# Reshaping a minibinder along the strands of a DUF11 protein

We began with a 70-residue minibinder laid against a DUF11 domain-containing protein from Deinococcus.

Target sequence: MSYRTIWTLPDGTPAPGLDLGTVKPGETKSIGRKLKNTGDQPLSAVQMTLVDNLPGVTVTVGGETLIPGQMHAAPGLAPGESLDVTYARTVPPDAEPGVFRVFIRIRALT

Starting design: QLDLSLIRGLEVEVRPNPNGGGPIVIITAEILDLRAAREFVRVRDRIVEELERRYGKVNLESRMPFISRV

Backbone model:
Amino acid sequence: MSYRTIWTLPDGTPAPGLDLGTVKPGETKSIGRKLKNTGDQPLSAVQMTLVDNLPGVTVTVGGETLIPGQMHAAPGLAPGESLDVTYARTVPPDAEPGVFRVFIRIRALT
Amino acid sequence: QLDLSLIRGLEVEVRPNPNGGGPIVIITAEILDLRAAREFVRVRDRIVEELERRYGKVNLESRMPFISRV
């Protein structure tokens, strides 16, 4: 089995999930990751969907902002190639305390 | 040797593929740190190998939480 993706840091090592840590009300934080084809076969497409949304969340893939609920078909990836993904949140000034999650669905096609 | 204690909230679901072909395998997990990230790759590969032995080629989908704390 030779076609799959992993999240990496810019240097290509496997990365933790996209966790902004603490973001205070009114603050903006962002992080980036790469989604890398680590198999030995080309992927014809990488489909990504921001399943739902929270106030102030922005997710980009290859520089394009995802629209919640809408599937985004990123260009295919040759072996060793990566997509740039960013996750940012501007927390509203009146936001409630808590731990918040948004889910990204990723499907790599051969 | 795999260490499953490093992977939180690991879920694996197998669904029929409505378009035919091999089933869709959905893997959800929280990857908390760099050590867990490395271990997750090994765990995922092992899971997919086992499912491919059972079903033949499978279609992998991952669901990743993006987290923030307020």
């Amino acid at each position: 089995m030779s076609y799959r993706t992993i999240w990496t840091l810019p240097d290509g090592t496997p990365a933790p999930g996209l966790d902004l840590g603490t973001v205070k009300p009114g603050e903006t934080k962002s992080i980036g990751r790469k989604l890398k084809n680590t198999g030995d076969q080309p992927l014809s497409a990488v489909q990504m969907t921001l399943v739902d949304n929270l106030p102030g969340v922005t997710v980009t893939v290859g520089g394009e902002t995802l629209i919640p609920g809408q599937m985004h078909a990123a260009p295919g990836l040759a072996p060793g190639e990566s997509l740039d993904v960013t996750y940012a949140r501007t927390v509203p000034p009146d936001a409630e305390p808590g731990v918040f999650r948004v889910f990204i669905r990723i499907r790599a096609l051969t | 040797q795999l260490d499953l204690s490093l992977i939180r909230g690991l879920e694996v679901e197998v669904r029929p593929n409505p378009n035919g072909g091999g089933p869709i395998v959905i893997i959800t997990a929280e990857i908390l740190d760099l050590r867990a990230a490395r271990e997750f790759v090994r765990v995922r590969d092992r899971i997919v190998e086992e499912l491919e032995r059972r079903y033949g080629k499978v279609n992998l989908e991952s669901r990743m939480p993006f987290i923030s704390r307020v």

The binder's third strand, at its C-terminus, paired backbone to backbone with target residues G98 to I106 on one side and L18 to V23 on the other. Its first helix lay across target R4, I6 and P14. Binder E30, D45, E61 and R69 formed salt bridges.

Every structure and outcome here was computed, and none was tested experimentally. Each mutant was built on, and compared with, the best design up to that point, which we called the template.

## 1. Position 66

F66→L was predicted to strengthen binding. Phenylalanine had sat among the target's hydrophobic W7, L18, V59, Y87, V102 and I104. Leucine gave up W7 and V59 but kept the rest, along with the backbone hydrogen bond to target V102. The smaller, more flexible side chain may have fitted more comfortably. This mutant became the template.

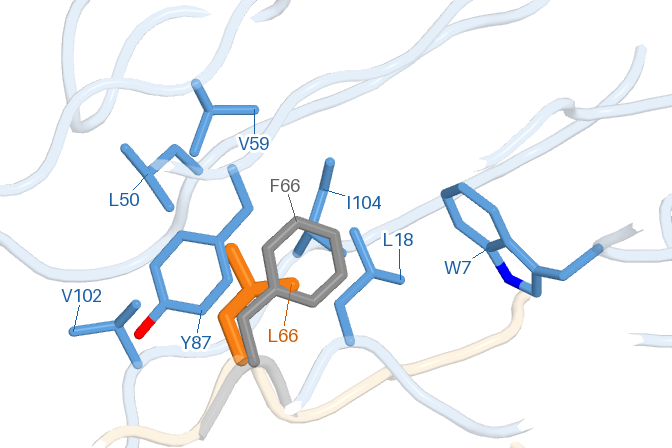
F66→L, with the old side chain in gray, the new one in orange, and target residues including W7, L18, Y87 and I104 in blue. The close-ups each come from a single predicted structure, whose polar contacts are dashed; some don't hold up in repeat predictions, and the text doesn't count them.

## 2. Positions 66 and 68

L66→V + S68→F underperformed badly in silico. Valine kept leucine's partners and added target L20. Phenylalanine lay against target R89 and F100 but could not make serine's hydrogen bond to R89, and the binder's I67 lost its backbone hydrogen bond to target Y87. Either substitution could have been responsible.

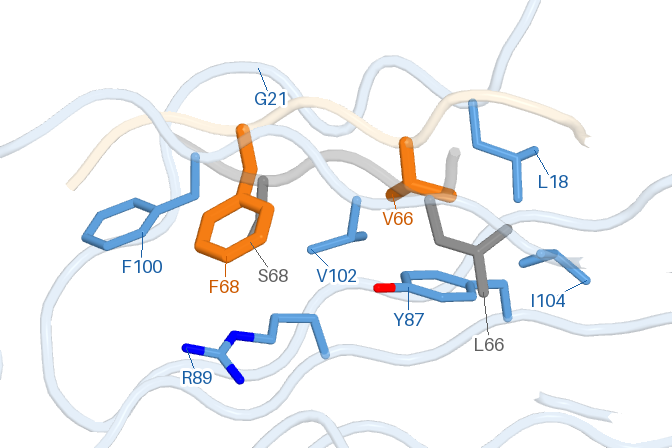
L66→V + S68→F near target L18, Y87, R89 and F100.

## 3. Position 66

On its own, L66→I came out far behind in the prediction. Isoleucine touched the same target residues as leucine, yet binder I67 again lost its bond to target Y87, and binder R69 left target G21. Both isoleucine and valine branch close to the backbone, and that shape may have crowded the paired strands.

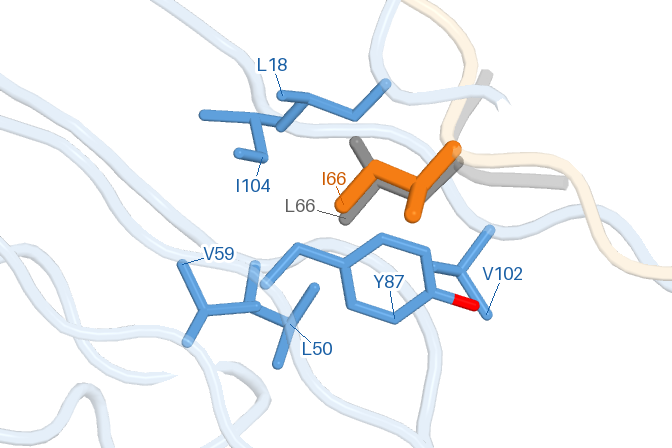
L66→I among target L18, Y87, V102 and I104.

## 4. Positions 30 and 60

E30→Y + L60→Y was predicted to diminish binding sharply. The tyrosine at binder position 30 gave up a salt bridge with target R101 and found no lasting replacement. Position 60 only grazed the target with either side chain. The lost charge pair was a plausible cause, though it was not tested separately.

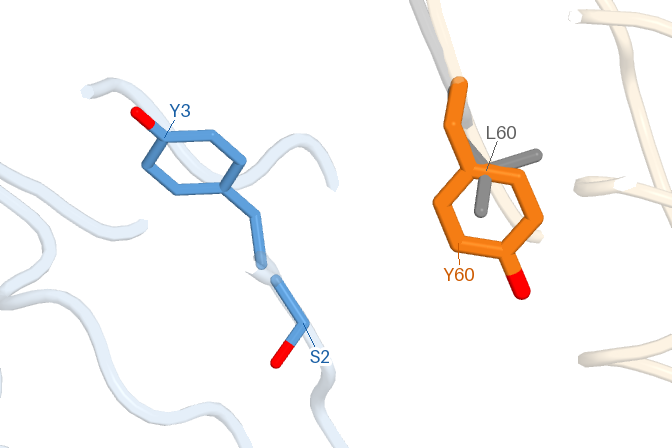
L60→Y, with target S2 and Y3.

## 5. Positions 62 and 63

By the model, S62→W + R63→V was less likely to bind. Tryptophan kept the backbone bond to target I106 and added packing against T5, I6, W7 and I106. Valine retained arginine's contact with target F103 and added R105. The contacts did not explain the decline: touching more of the target was not enough.

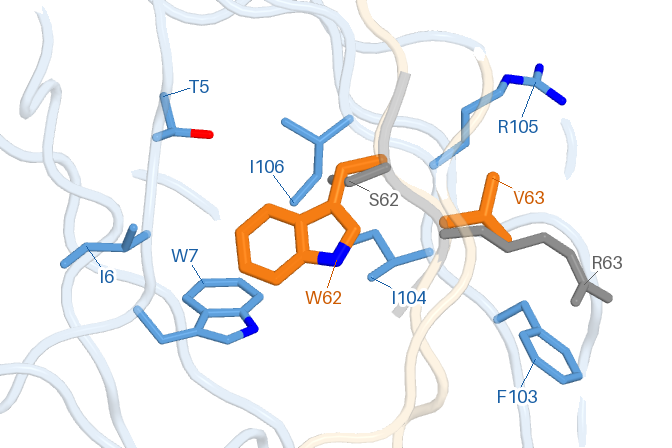
S62→W + R63→V beside target W7, F103, R105 and I106.

## 6. Positions 63 and 70

R63→Y + V70→D fell well behind in the prediction. Tyrosine traded target F103 for V51 and R105, hydrogen-bonding to the latter. Aspartate lost all of valine's packing against target P25, V91, P97 and F100, keeping only the backbone bond to G98. A charge was probably ill suited to that largely nonpolar spot, although tyrosine may have contributed.

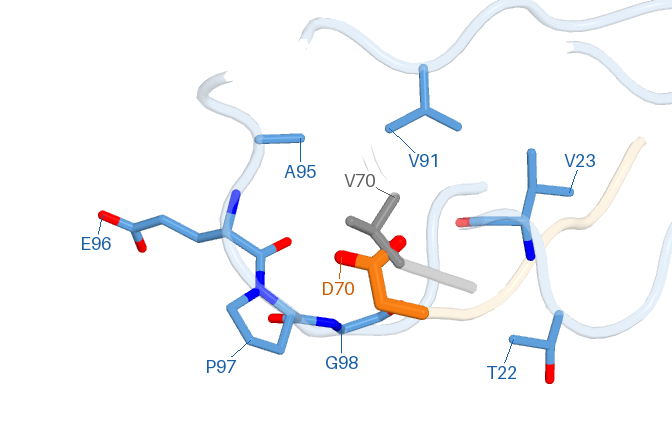
V70→D near target V91, P97 and G98.

## 7. Positions 52 and 67

The model rated E52→D + I67→Y much less likely to bind. Binder position 52 only brushed the target's N-terminus before and after. Tyrosine preserved isoleucine's backbone bonds and also reached target R101. Elsewhere, binder I31 and R69 lost their packing against target P16 and G21, respectively, but no clear cause emerged.

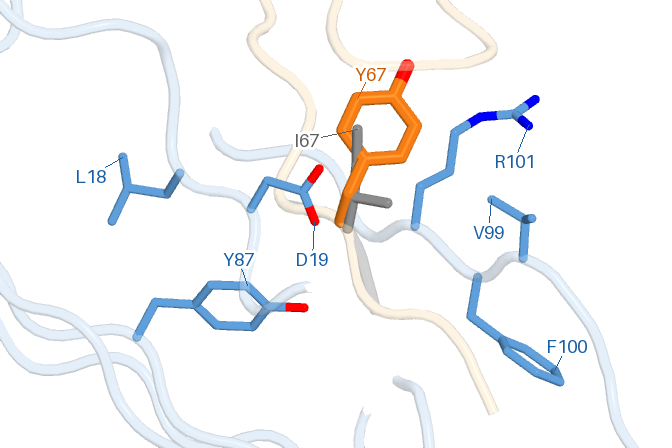
I67→Y beside target L18, D19 and R101.

## 8. Positions 59 and 70

N59→T + V70→T outperformed the template in silico. Binder T59 rested against target R107, where asparagine had made no lasting contact. Binder T70 gave up target P25 and P97, kept V91 and F100, and added hydrogen bonds to the backbone of E96 and G98. Threonine resembles valine in shape but carries a hydroxyl, so it could both pack and bond. Both substitutions were carried forward.

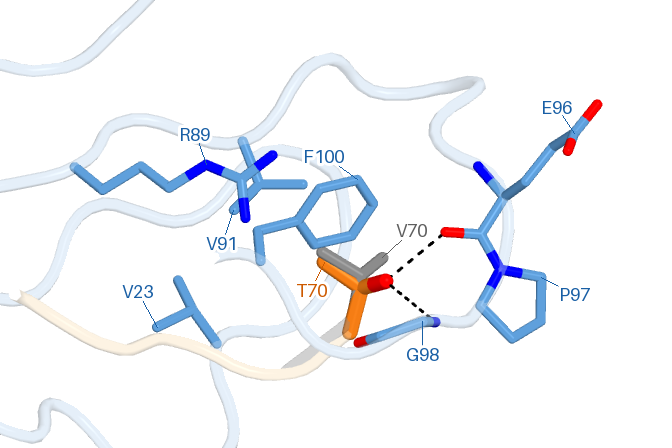
V70→T among target V91, E96, G98 and F100.

## 9. Positions 38 and 68

R38→E + S68→T was predicted to weaken binding greatly. Neither side chain at binder position 38 held a steady target contact. Threonine kept serine's hydrogen bond to target Y87, lost the one to R89, and packed against V23 and R89 instead of L20. Binder T59 and R63 also lost their packing against target R107 and F103, respectively.

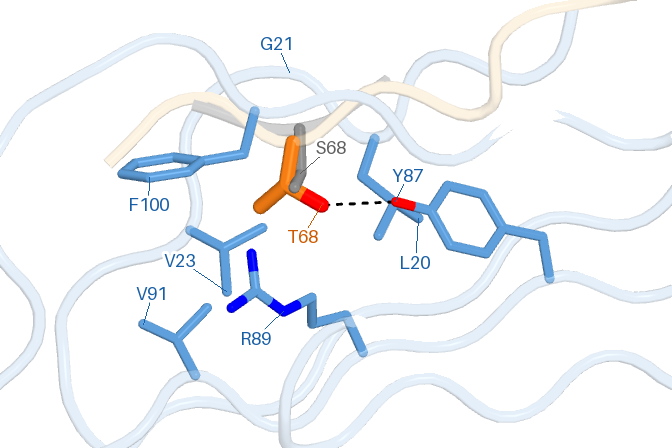
S68→T near target L20, V23, Y87 and R89.

## 10. Positions 44 and 68

R44→I + S68→T came out ahead in the prediction. Isoleucine still touched target R4 and, at the cost of a hydrogen bond to the backbone of target T5, removed a positive charge from beside that arginine. Relieving the repulsion may have helped. Binder T68 again contacted target V23 and bonded to Y87. Threonine was evidently tolerated, which pointed to R38→E, or its combination with threonine, as the previous mutant's problem. This pair joined the template.

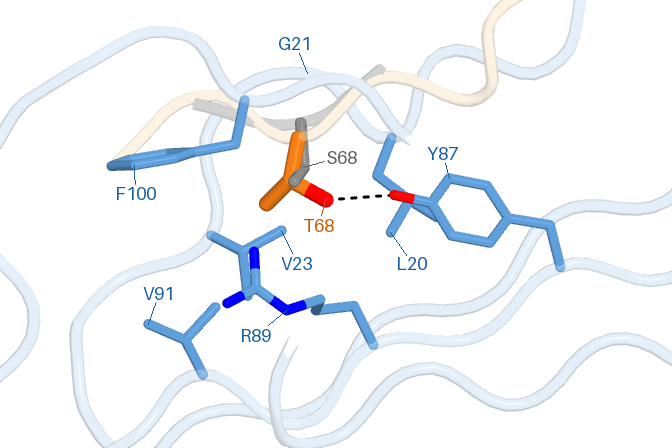
S68→T, with target V23, Y87 and F100.

## 11. Positions 52 and 61

With E52→Q + E61→R, predicted binding weakened drastically. The model could not place this mutant reliably, so its contacts were unknown. Binder E52 had only skimmed target Y3, but E61 had formed salt bridges with target R105 and R107. Putting another arginine there would be expected to turn attraction into repulsion.

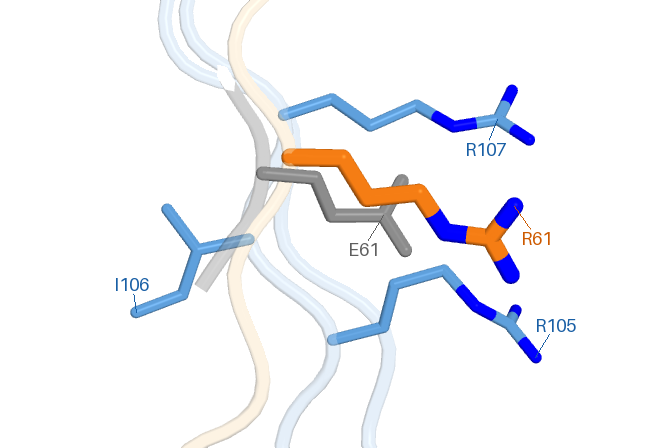
E61→R, with target R105 and R107.

## 12. Position 70

T70→V left predicted binding essentially unchanged. Valine regained target P25 and P97 and gave up threonine's side-chain hydrogen bonds, apparently an even trade. This suggested that N59→T mattered more in mutant 8, although the background had since changed. The template kept threonine.

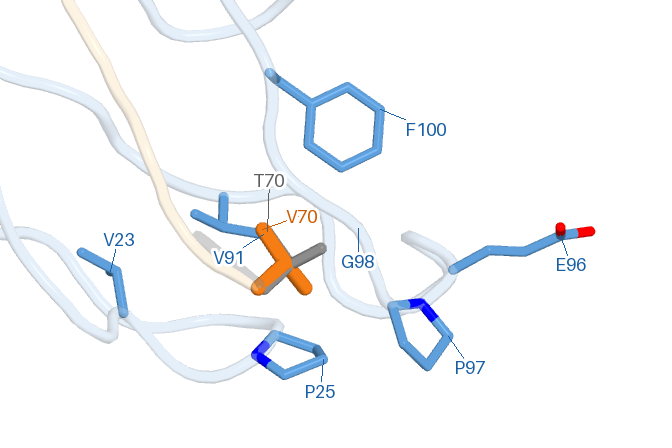
T70→V among target P25, V91, P97 and F100.

## 13. Positions 48 and 57

V48→L + K57→V was predicted to boost binding. The longer leucine reached target R4, which valine had not steadily touched. Binder V57 kept lysine's packing against target Y3 and T110, without the hydrogen bond to T110. Meanwhile binder E52 gained a salt bridge to target R4, and binder I44 lost contact with it. The gain may have come from this rearrangement, but neither substitution was isolated. Both entered the template.

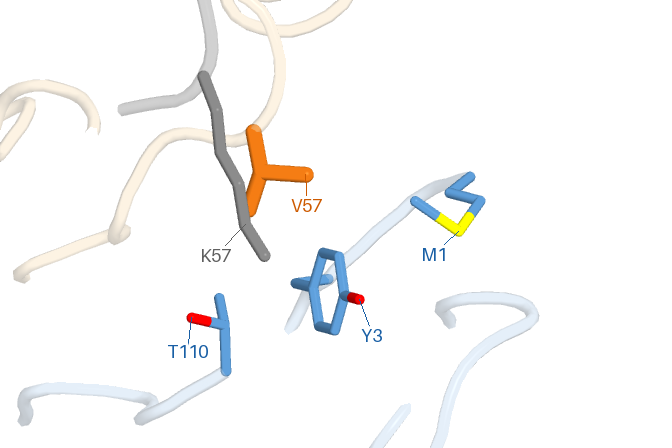
K57→V beside target Y3 and T110.

## 14. Position 48

L48→F underperformed in silico. Phenylalanine touched target S2 as well as R4, but binder E52 swapped its R4 salt bridge for contacts with S2. Binder V57 and T59 lost their packing against target T110 and R107, respectively. The ring seemed too bulky for the arrangement that leucine allowed.

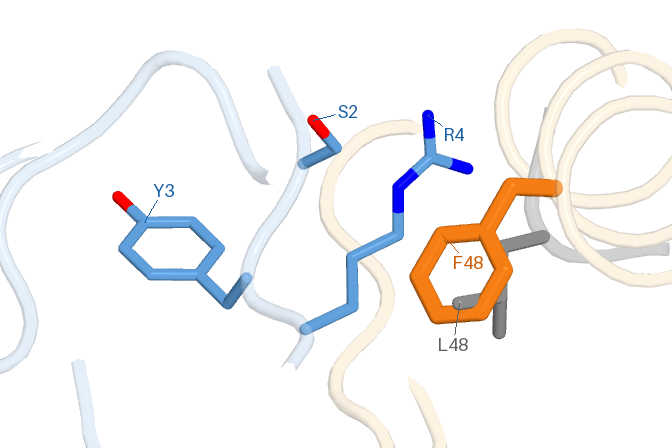
L48→F near target S2, Y3 and R4.

## 15. Positions 65 and 69

P65→Q + R69→K made binding far less likely, by the model, and yielded no dependable structure of the complex. Binder P65 had rested on target R101 and F103, while R69 had formed a salt bridge with target D19. Lysine keeps the charge but lacks arginine's broad hydrogen-bonding head, and glutamine lacks proline's rigidity. Either loss could have mattered.

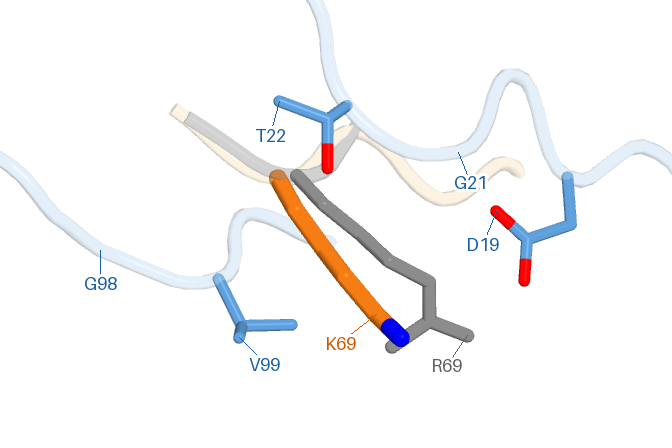
R69→K, with target D19, G21 and T22.

## 16. Position 64

M64→L ran about level with the template in the prediction. Both side chains packed against target W7, and the backbone bond to target I104 persisted. Similar hydrophobic side chains appeared interchangeable here, and methionine stayed.

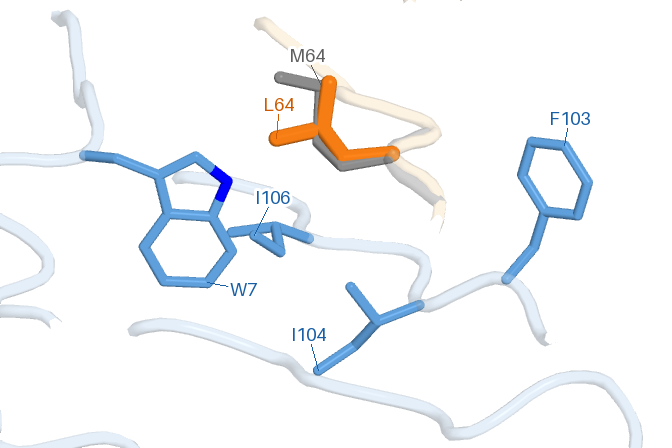
M64→L beside target W7 and I104.

## 17. Positions 62 and 65

S62→E + P65→V was predicted to diminish binding severely, and its placement on the target was uncertain. Binder S62 had bonded to target I106 through its backbone. Glutamate may have brought a charge too near the hydrophobic residues that tryptophan touched in mutant 5, or losing proline may have altered the strand.

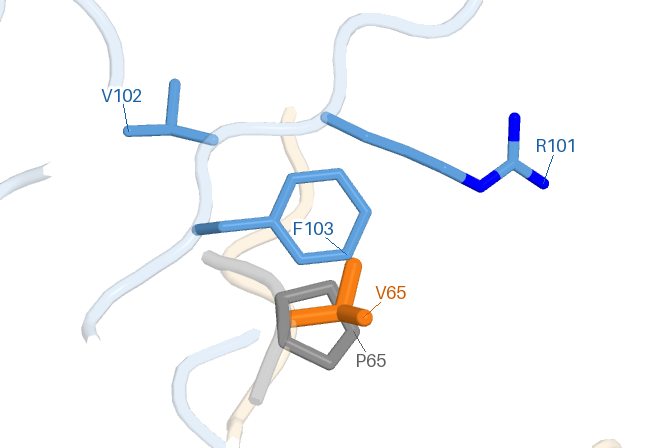
P65→V, with target R101, V102 and F103.

## 18. Positions 61 and 69

E61→I + R69→K trailed the template by a wide margin in silico, again without a trustworthy binding arrangement. Isoleucine could not replace the salt bridges to target R105 and R107, and lysine altered the partner of target D19. Both binder positions had now featured in repeated losses, though never alone.

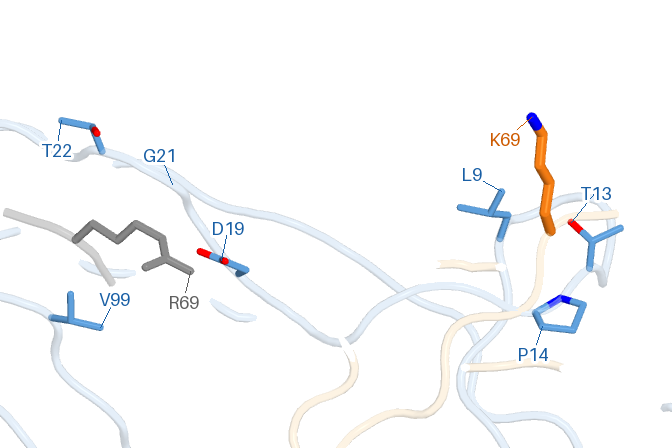
R69→K, with the mutant laid onto the earlier design's pose, near target D19, G21 and T22.

## The final design and the target's preferences

Mutant 13 was the best overall, carrying R44→I + V48→L + K57→V + N59→T + F66→L + S68→T + V70→T. It far outperformed the starting design in silico, with a confidently predicted interface.

Final design: QLDLSLIRGLEVEVRPNPNGGGPIVIITAEILDLRAAREFVRVIDRILEELERRYGVVTLESRMPLITRT

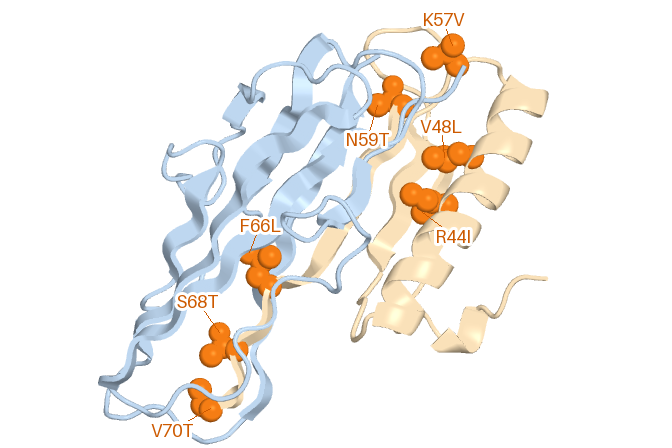
The whole final complex, with the target pale blue, the binder pale orange, and side chains that differ from the start as orange spheres.

The predictions favored an interface carried by binder residues 60 to 70, paired through the backbone with the target. Single substitutions gave the clearest guidance. Binder position 66 preferred leucine to phenylalanine or isoleucine, and position 48 preferred leucine to phenylalanine. Position 64 accepted methionine or leucine, and position 70 valine or threonine.

Paired substitutions supported more tentative preferences. The predictions favored acidic binder residues facing the target's arginines: E61 toward R105 and R107, E30 toward R101, and D45 and E52 toward R4. They also favored keeping binder R69 opposite target D19, along with P65 and I67. Serine suited binder position 62, serine or threonine 68, and threonine 59, with nonpolar side chains at 44 and 57.

The changes to avoid, by the model, were new aromatic bulk along the binder's pairing strand, a negative charge at 38, 62 or 70, and the loss of its salt bridges. Extra contacts alone were no guarantee of stronger predicted binding.